# Side-chain substitutions in a minibinder against a DUF5071 protein

The surface covered by the binder was a largely helical face of a DUF5071 domain-containing protein from Comamonadaceae, where aliphatic side chains and a tryptophan lay among charged residues.

Target sequence: METTVHVKQLIAEEILFANGDEVLADLGNVVEKIRILERPRQLIPIIFRWAEENHPYVLDDNPFLHFIEEDIDFIPALEESINRKPTALTIWIVHRLANGETDRSKINHWVAILQRVLRHPRTDEICREDTESFISYHIKRHA

The starting design was a three-helix minibinder of 63 residues: SFTKKEVKKMLSELRELVKKVKDNENIQERLNIIEKALEEDGDPDEIALALLDVLIKIVRKMK

A model of the two together, with the target as the first chain:
């Protein structure tokens, strides 16, 4: 819709999250404000879309990652985000899902998703490198 | 998907938060633009994304 395009144009500014403790603290404070909202879990698909647009740097201590993982039904939104555009946020979550499994069949399921990320047309170079590292880790660990 | 009512609530909550921020004129202007888009029947999911971006800005300025 035309209003939607206008809003994106007005808010389209360079938001580059530098890696560092200040960025992690800022995201932690954002999560705390999100928790106060009436329906905080409805923001999970929006956080995925935000990551697709802003390319955040993500490690296993990222506050958005942990907030998403608290939801008992986040996997459909995760899969939709991966289909649109794999991000550091989504591949870290898949890596952690694989790392938490003991069933070889379920581990293979998540590794197969990471392998499909390598073939995804919108996967950027940094995301590709992290995904390759995660695949190697899981193959070596379960060899 | 968000409803119009849900994003109006989120907008209201962010307006209360921005009052605690010094030099908040730029953020207030962004909220005014977002509110106008909501009044013009903008896509609630796109408005929610814009409001999340504003929330991040609010948090960064409160330091």
């Amino acid at each position: 819709m035309e209003t939607t395009v206008h809003v994106k144009q007005l808010i389209a500014e360079e938001i580059l999250f530098a890696n560092g403790d200040e960025v992690l603290a800022d995201l932690g404070n954002v999560v705390e404000k999100i928790r106060i909202l009436e329906r905080p879990r409805q923001l999970i698909p929006i956080i995925f879309r935000w990551a697709e647009e802003n390319h955040p740097y993500v490690l296993d201590d990222n506050p958005f990652l942990h907030f998403i993982e608290e939801d008992i039904d986040f996997i459909p939104a995760l899969e939709e985000s991966i289909n649109r555009k794999p991000t550091a946020l989504t591949i870290w979550i898949v890596h952690r899902l694989a790392n938490g499994e003991t069933d070889r069949s379920k581990i293979n399921h998540w590794v197969a998703i990471l392998q499909r990320v390598l073939r995804h047309p919108r996967t950027d170079e940094i995301c590709r490198e992290d995904t390759e590292s995660f695949i190697s880790y899981h193959i070596k660990r379960h060899a | 998907s968000f409803t119009k009512k849900e994003v109006k609530k989120m907008l209201s909550e962010l307006r209360e938060l921005v009052k605690k921020v010094k030099d908040n004129e730029n953020i207030q202007e962004r909220l005014n633009i977002i509110e106008k888009a909501l009044e013009e029947d903008g896509d609630p999911d796109e408005i929610a994304l814009a409001l999340l971006d504003v929330l991040i800005k609010i948090v960064r300025k409160m330091k």

All structures and effects on binding described here were computed, and are presumably sensible estimates rather than measurements. Each mutant was made from the best design so far and compared with it.

## Helix 3 and the surface around target W50

The first mutant carried E46->D, and computed binding went up. Near the start of binder helix 3, the shorter aspartate preserved the glutamate's contact with target T4 and its salt bridge to target R49. Elsewhere, binder S1 gained a backbone hydrogen bond to target Q42, while binder E13 lost contact with target L37. These shifts did not clearly explain the gain. D46 was carried forward.

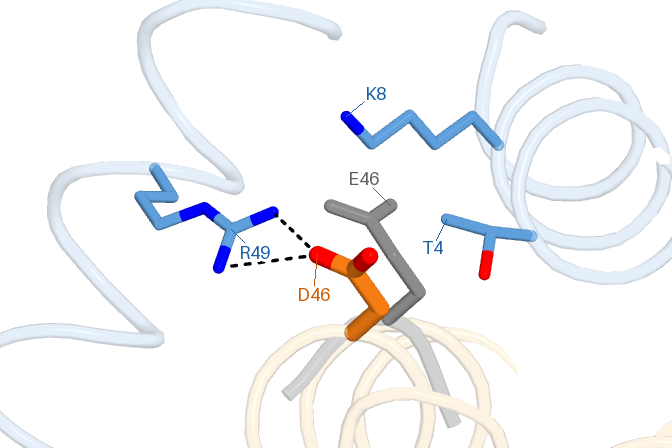
E46->D, with the old side chain in gray, the new one in orange, and target T4, K8 and R49 in blue. The close-ups each come from a single predicted structure, whose polar contacts are dashed; a bond that most other predictions lack is treated as absent in the text.

The substitution L49->A had a large negative predicted effect. The leucine had rested against target I11, I46, R49 and W50, whereas the alanine mutant could not be placed reliably on the target. A methyl group was probably too small to fill this mostly hydrophobic site.

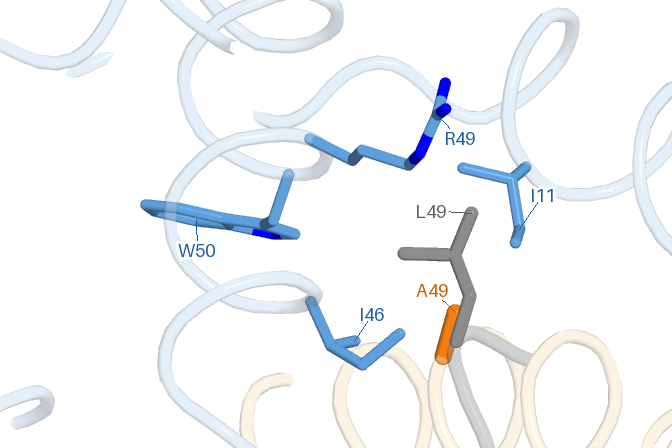
L49->A beside target I11, I46, R49 and W50.

With L49->F, the design was predicted to bind far worse. The ring still met target I11, I46 and W50 but exchanged R49 for E53, and binder V59 gained contact with target K33. Hydrophobicity alone seemed insufficient, perhaps because a broad, flat ring fitted less well than leucine.

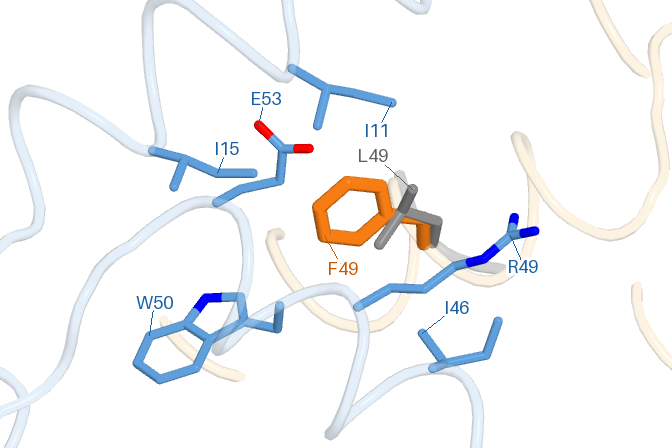
L49->F among target I11, I15, I46, R49, W50 and E53.

A mutant combining I33->Y and D53->F scored above the best design so far. On binder helix 2, the tyrosine retained the isoleucine's contact with target L10 and touched target V5 in place of H6. On helix 3, the aspartate's hydrogen bond to target W50 gave way to phenylalanine packing against target E14, I15, W50 and N54. Binder E13 also regained target L37, while binder V59 lost target D26. Covering more nonpolar surface may have helped, but neither substitution was tested alone. Both were retained.

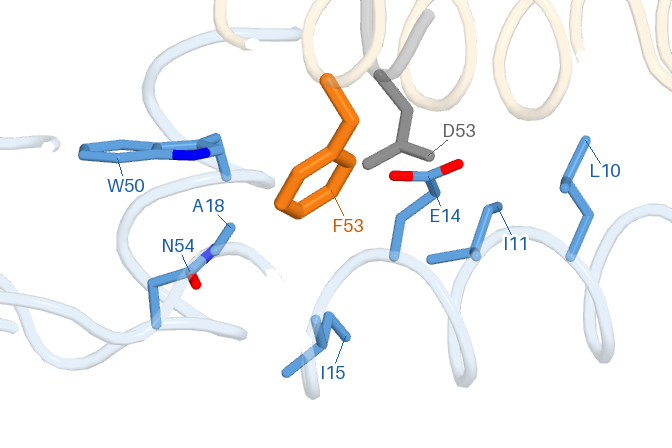
D53->F with nearby target residues, including E14, I15, W50 and N54.

## The binder's N-terminal region and the middle of helix 3

Computed binding went down with F2->V. From the binder's N-terminal loop, phenylalanine had spanned target Q42, L43 and I46, but valine reached only Q42, to which binder E6 also lost its hydrogen bond. New contacts elsewhere, including a salt bridge from binder K9 to target E38, apparently did not make up for the lost packing.

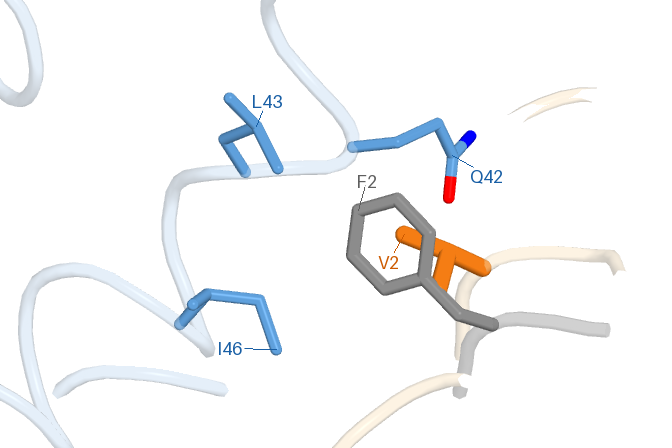
F2->V beside target Q42, L43 and I46.

L49->A was then made in the design containing Y33 and F53, and scored far below it. The leucine's contacts with target I11, I46, R49 and W50 again gave way to an uncertain binding arrangement, suggesting that the added aromatic residues could not compensate.

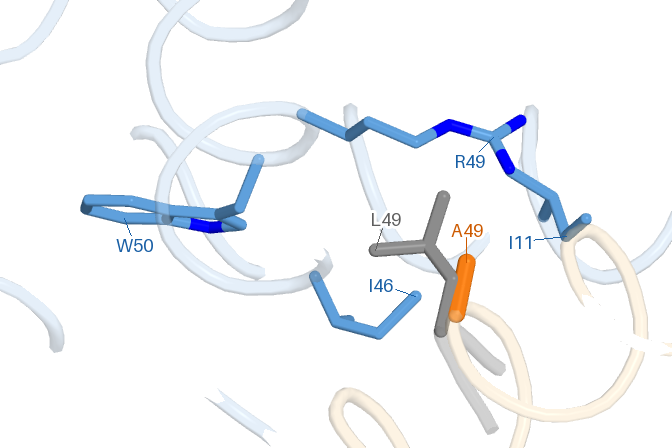
L49->A with target I11, I46, R49 and W50.

E6->P left computed binding essentially unchanged. The glutamate on binder helix 1 had formed a salt bridge with target R39 and a hydrogen bond with target Q42. Proline simply lay against R39, and binder M10 gained contact with target L37. The polar interactions thus appeared replaceable in this background, although the design kept E6.

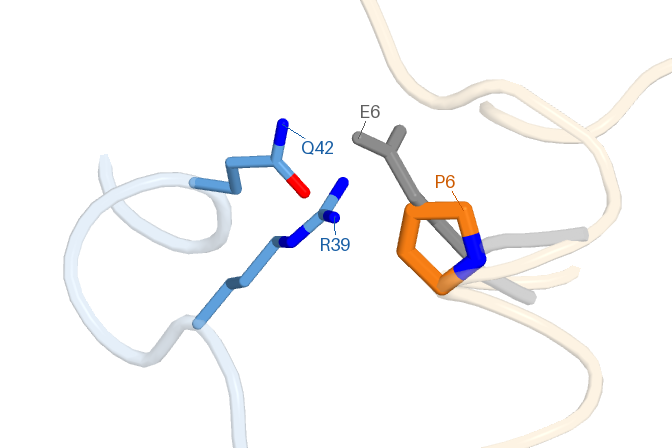
E6->P next to target R39 and Q42.

Together, L52->V and F53->L had a strongly negative predicted effect. Binder L52 had contacted target I46, I47 and W50, and binder F53 had covered target E14, I15, W50 and N54. With both side chains smaller, no dependable complex emerged. Looser packing around target W50 was a plausible cause, though the two contributions could not be separated.

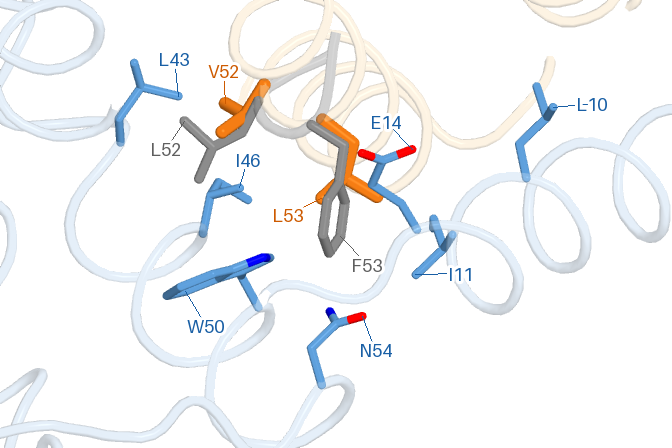
L52->V and F53->L with target residues including E14, I46, W50 and N54.

## Helix 1 and the junction of helices 2 and 3

The mutant bearing L17->Q and D45->S was predicted to bind much worse. On helix 1, leucine had leaned on target K33, whereas glutamine only grazed target K33 and I36. Binder position 45 made marginal contact with target I46 and R49 both before and after. Binder R30 also lost its salt bridge to target E13, while binder V59 regained target D26. Weaker packing along the target lysine may have contributed, but neither substitution was isolated.

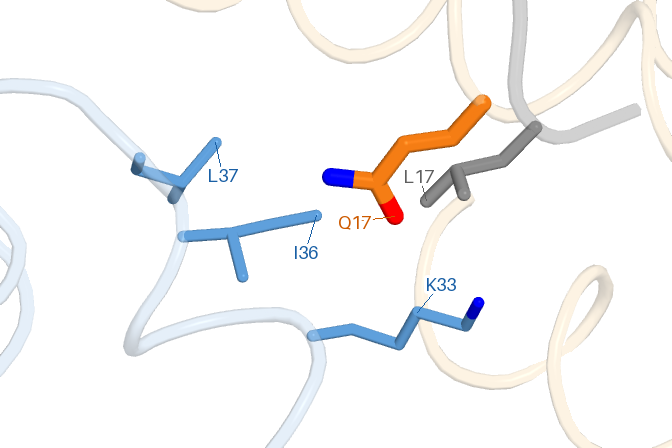
L17->Q near target K33, I36 and L37.

For K9->E, the predicted effect was positive. The lysine on helix 1 had lain against target E38, while the glutamate formed a salt bridge with neighboring R39, a charge pairing that probably explained the gain. Packing also appeared between binder E6 and target R39, and between binder D45 and target I46. E9 was carried forward.

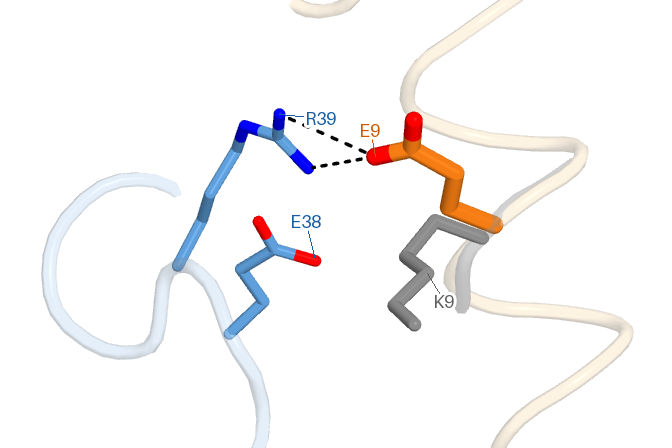
K9->E beside target E38 and R39.

E40->S sent computed binding sharply down. Despite lying near the like charge of target E2, this helix 2 glutamate had hydrogen-bonded to the backbone of target V5. Serine made no consistent contact, and binder D45 lost its packing on target I46. Reaching the target backbone seemingly mattered more than relieving the repulsion.

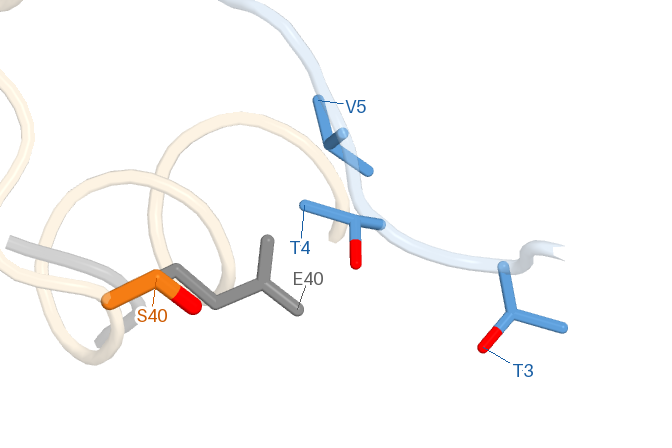
E40->S alongside target T3, T4 and V5.

## The surface around target I46

The L49->V mutant scored far below the best design so far. Where leucine had joined target I11, I46, R49 and W50, valine left the binder's placement unresolved. Its shorter, beta-branched side chain presumably lacked the necessary reach, and is also less suited to a helix.

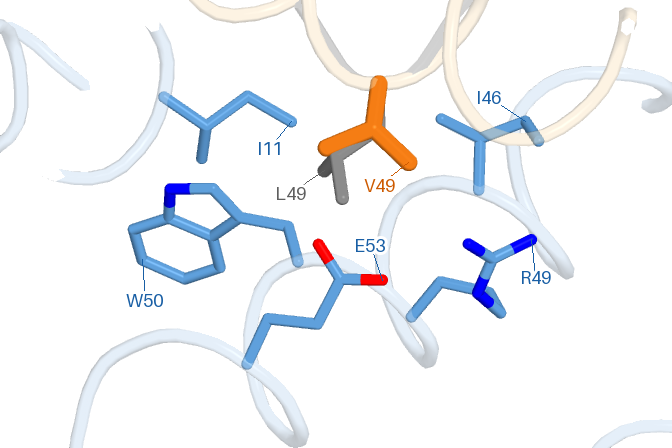
L49->V among target I11, I46, R49, W50 and E53.

When E6->L was paired with L49->I, computed binding went down steeply. Binder L6 touched target Q42 and L43 but gave up the glutamate's polar bonds. Binder I49 kept target I11 and R49 while losing I46 and W50, and binder F2 lost target L43 and I46. Since isoleucine matches leucine in size, this suggested a shape requirement at position 49, although the second substitution left the cause uncertain.

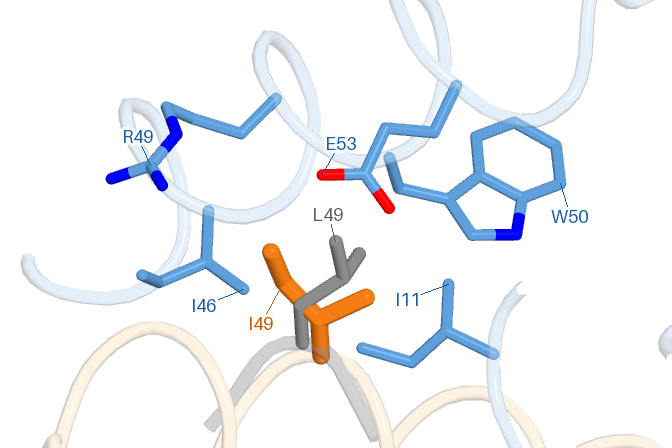
L49->I with target I11, I46, R49, W50 and E53.

The predicted effect of D45->L was large and negative. The aspartate on helix 3 had contacted target I46, but the leucine mutant yielded no trustworthy complex. The contacts did not explain this result.

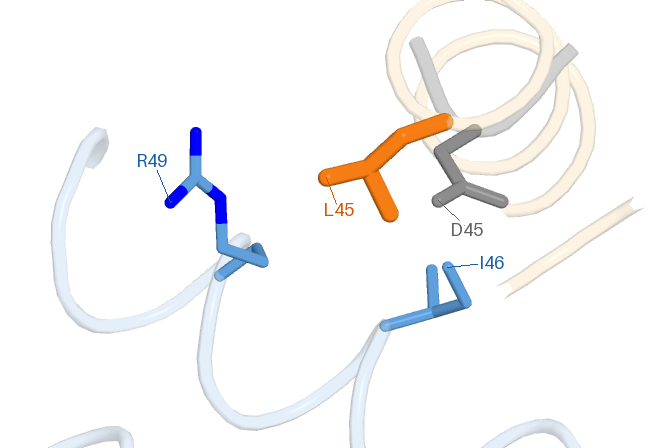
D45->L beside target I46 and R49.

With F2->S, predicted binding was far worse. Serine only brushed target I46, where phenylalanine had covered target Q42, L43 and I46. The bonds from binder S1 to target Q42 and from binder E6 to target R39 also disappeared. Alongside the valine result, this suggested that the loop needed a large hydrophobic anchor.

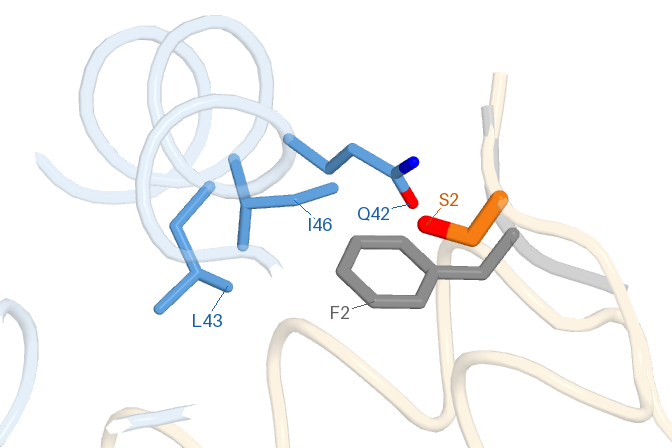
F2->S near target Q42, L43 and I46.

## The target's L37 loop and first helix

Combining E13->N with I34->L gave a mutant that scored far below the best design so far. Binder N13 still touched target L37 but lost the glutamate's hydrogen bond to the backbone of target E38, along with the like-charge encounter there. Binder position 34 shifted from target L10 to V7. Binder E6 lost target R39 while gaining packing on target Q42, and binder S1 lost its hydrogen bond. Either substitution could have been responsible.

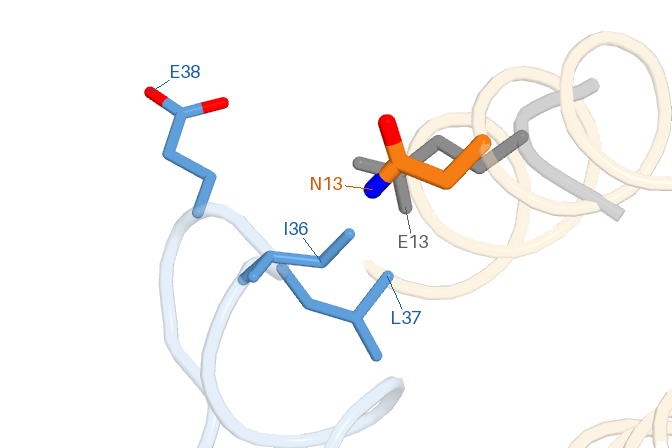
E13->N beside target I36, L37 and E38.

## The interface as a whole

The best design overall contained K9->E, I33->Y, E46->D and D53->F, and was predicted to bind far better than the starting design, with a confidently modelled interface.

Final sequence: SFTKKEVKEMLSELRELVKKVKDNENIQERLNYIEKALEEDGDPDDIALALLFVLIKIVRKMK

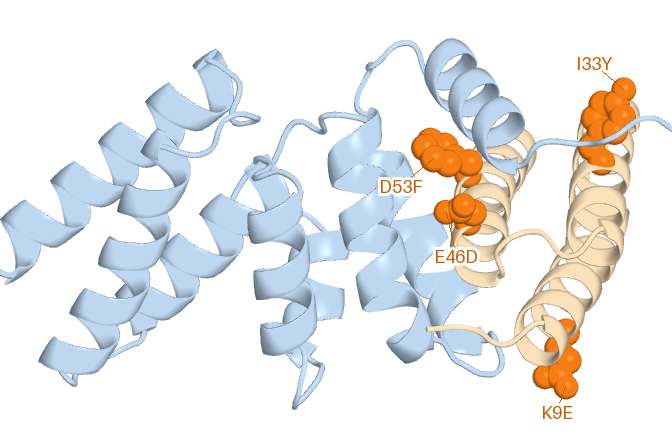
The final complex, with the target in pale blue, the binder in pale orange, and side chains differing from the start as orange spheres.

The predictions favored a closely fitted hydrophobic core on binder helix 3, with L49, L52 and F53 gathered around target W50. Leucine at binder position 49 was preferred to every alternative tried, and phenylalanine at position 2 to smaller residues. Support for leucine at 17 and 52 and aromatic rings at 33 and 53 came only from paired substitutions.

Around this core, the predictions favored acidic binder residues: E9 facing target R39, E40 reaching the backbone of target V5, D45 beside target I46, and D46 pairing with target K8 and R49. They argued against shrinking the hydrophobic anchors, reshaping binder L49, shortening E40 to serine, or replacing D45 with leucine merely because it lay beside a nonpolar target residue.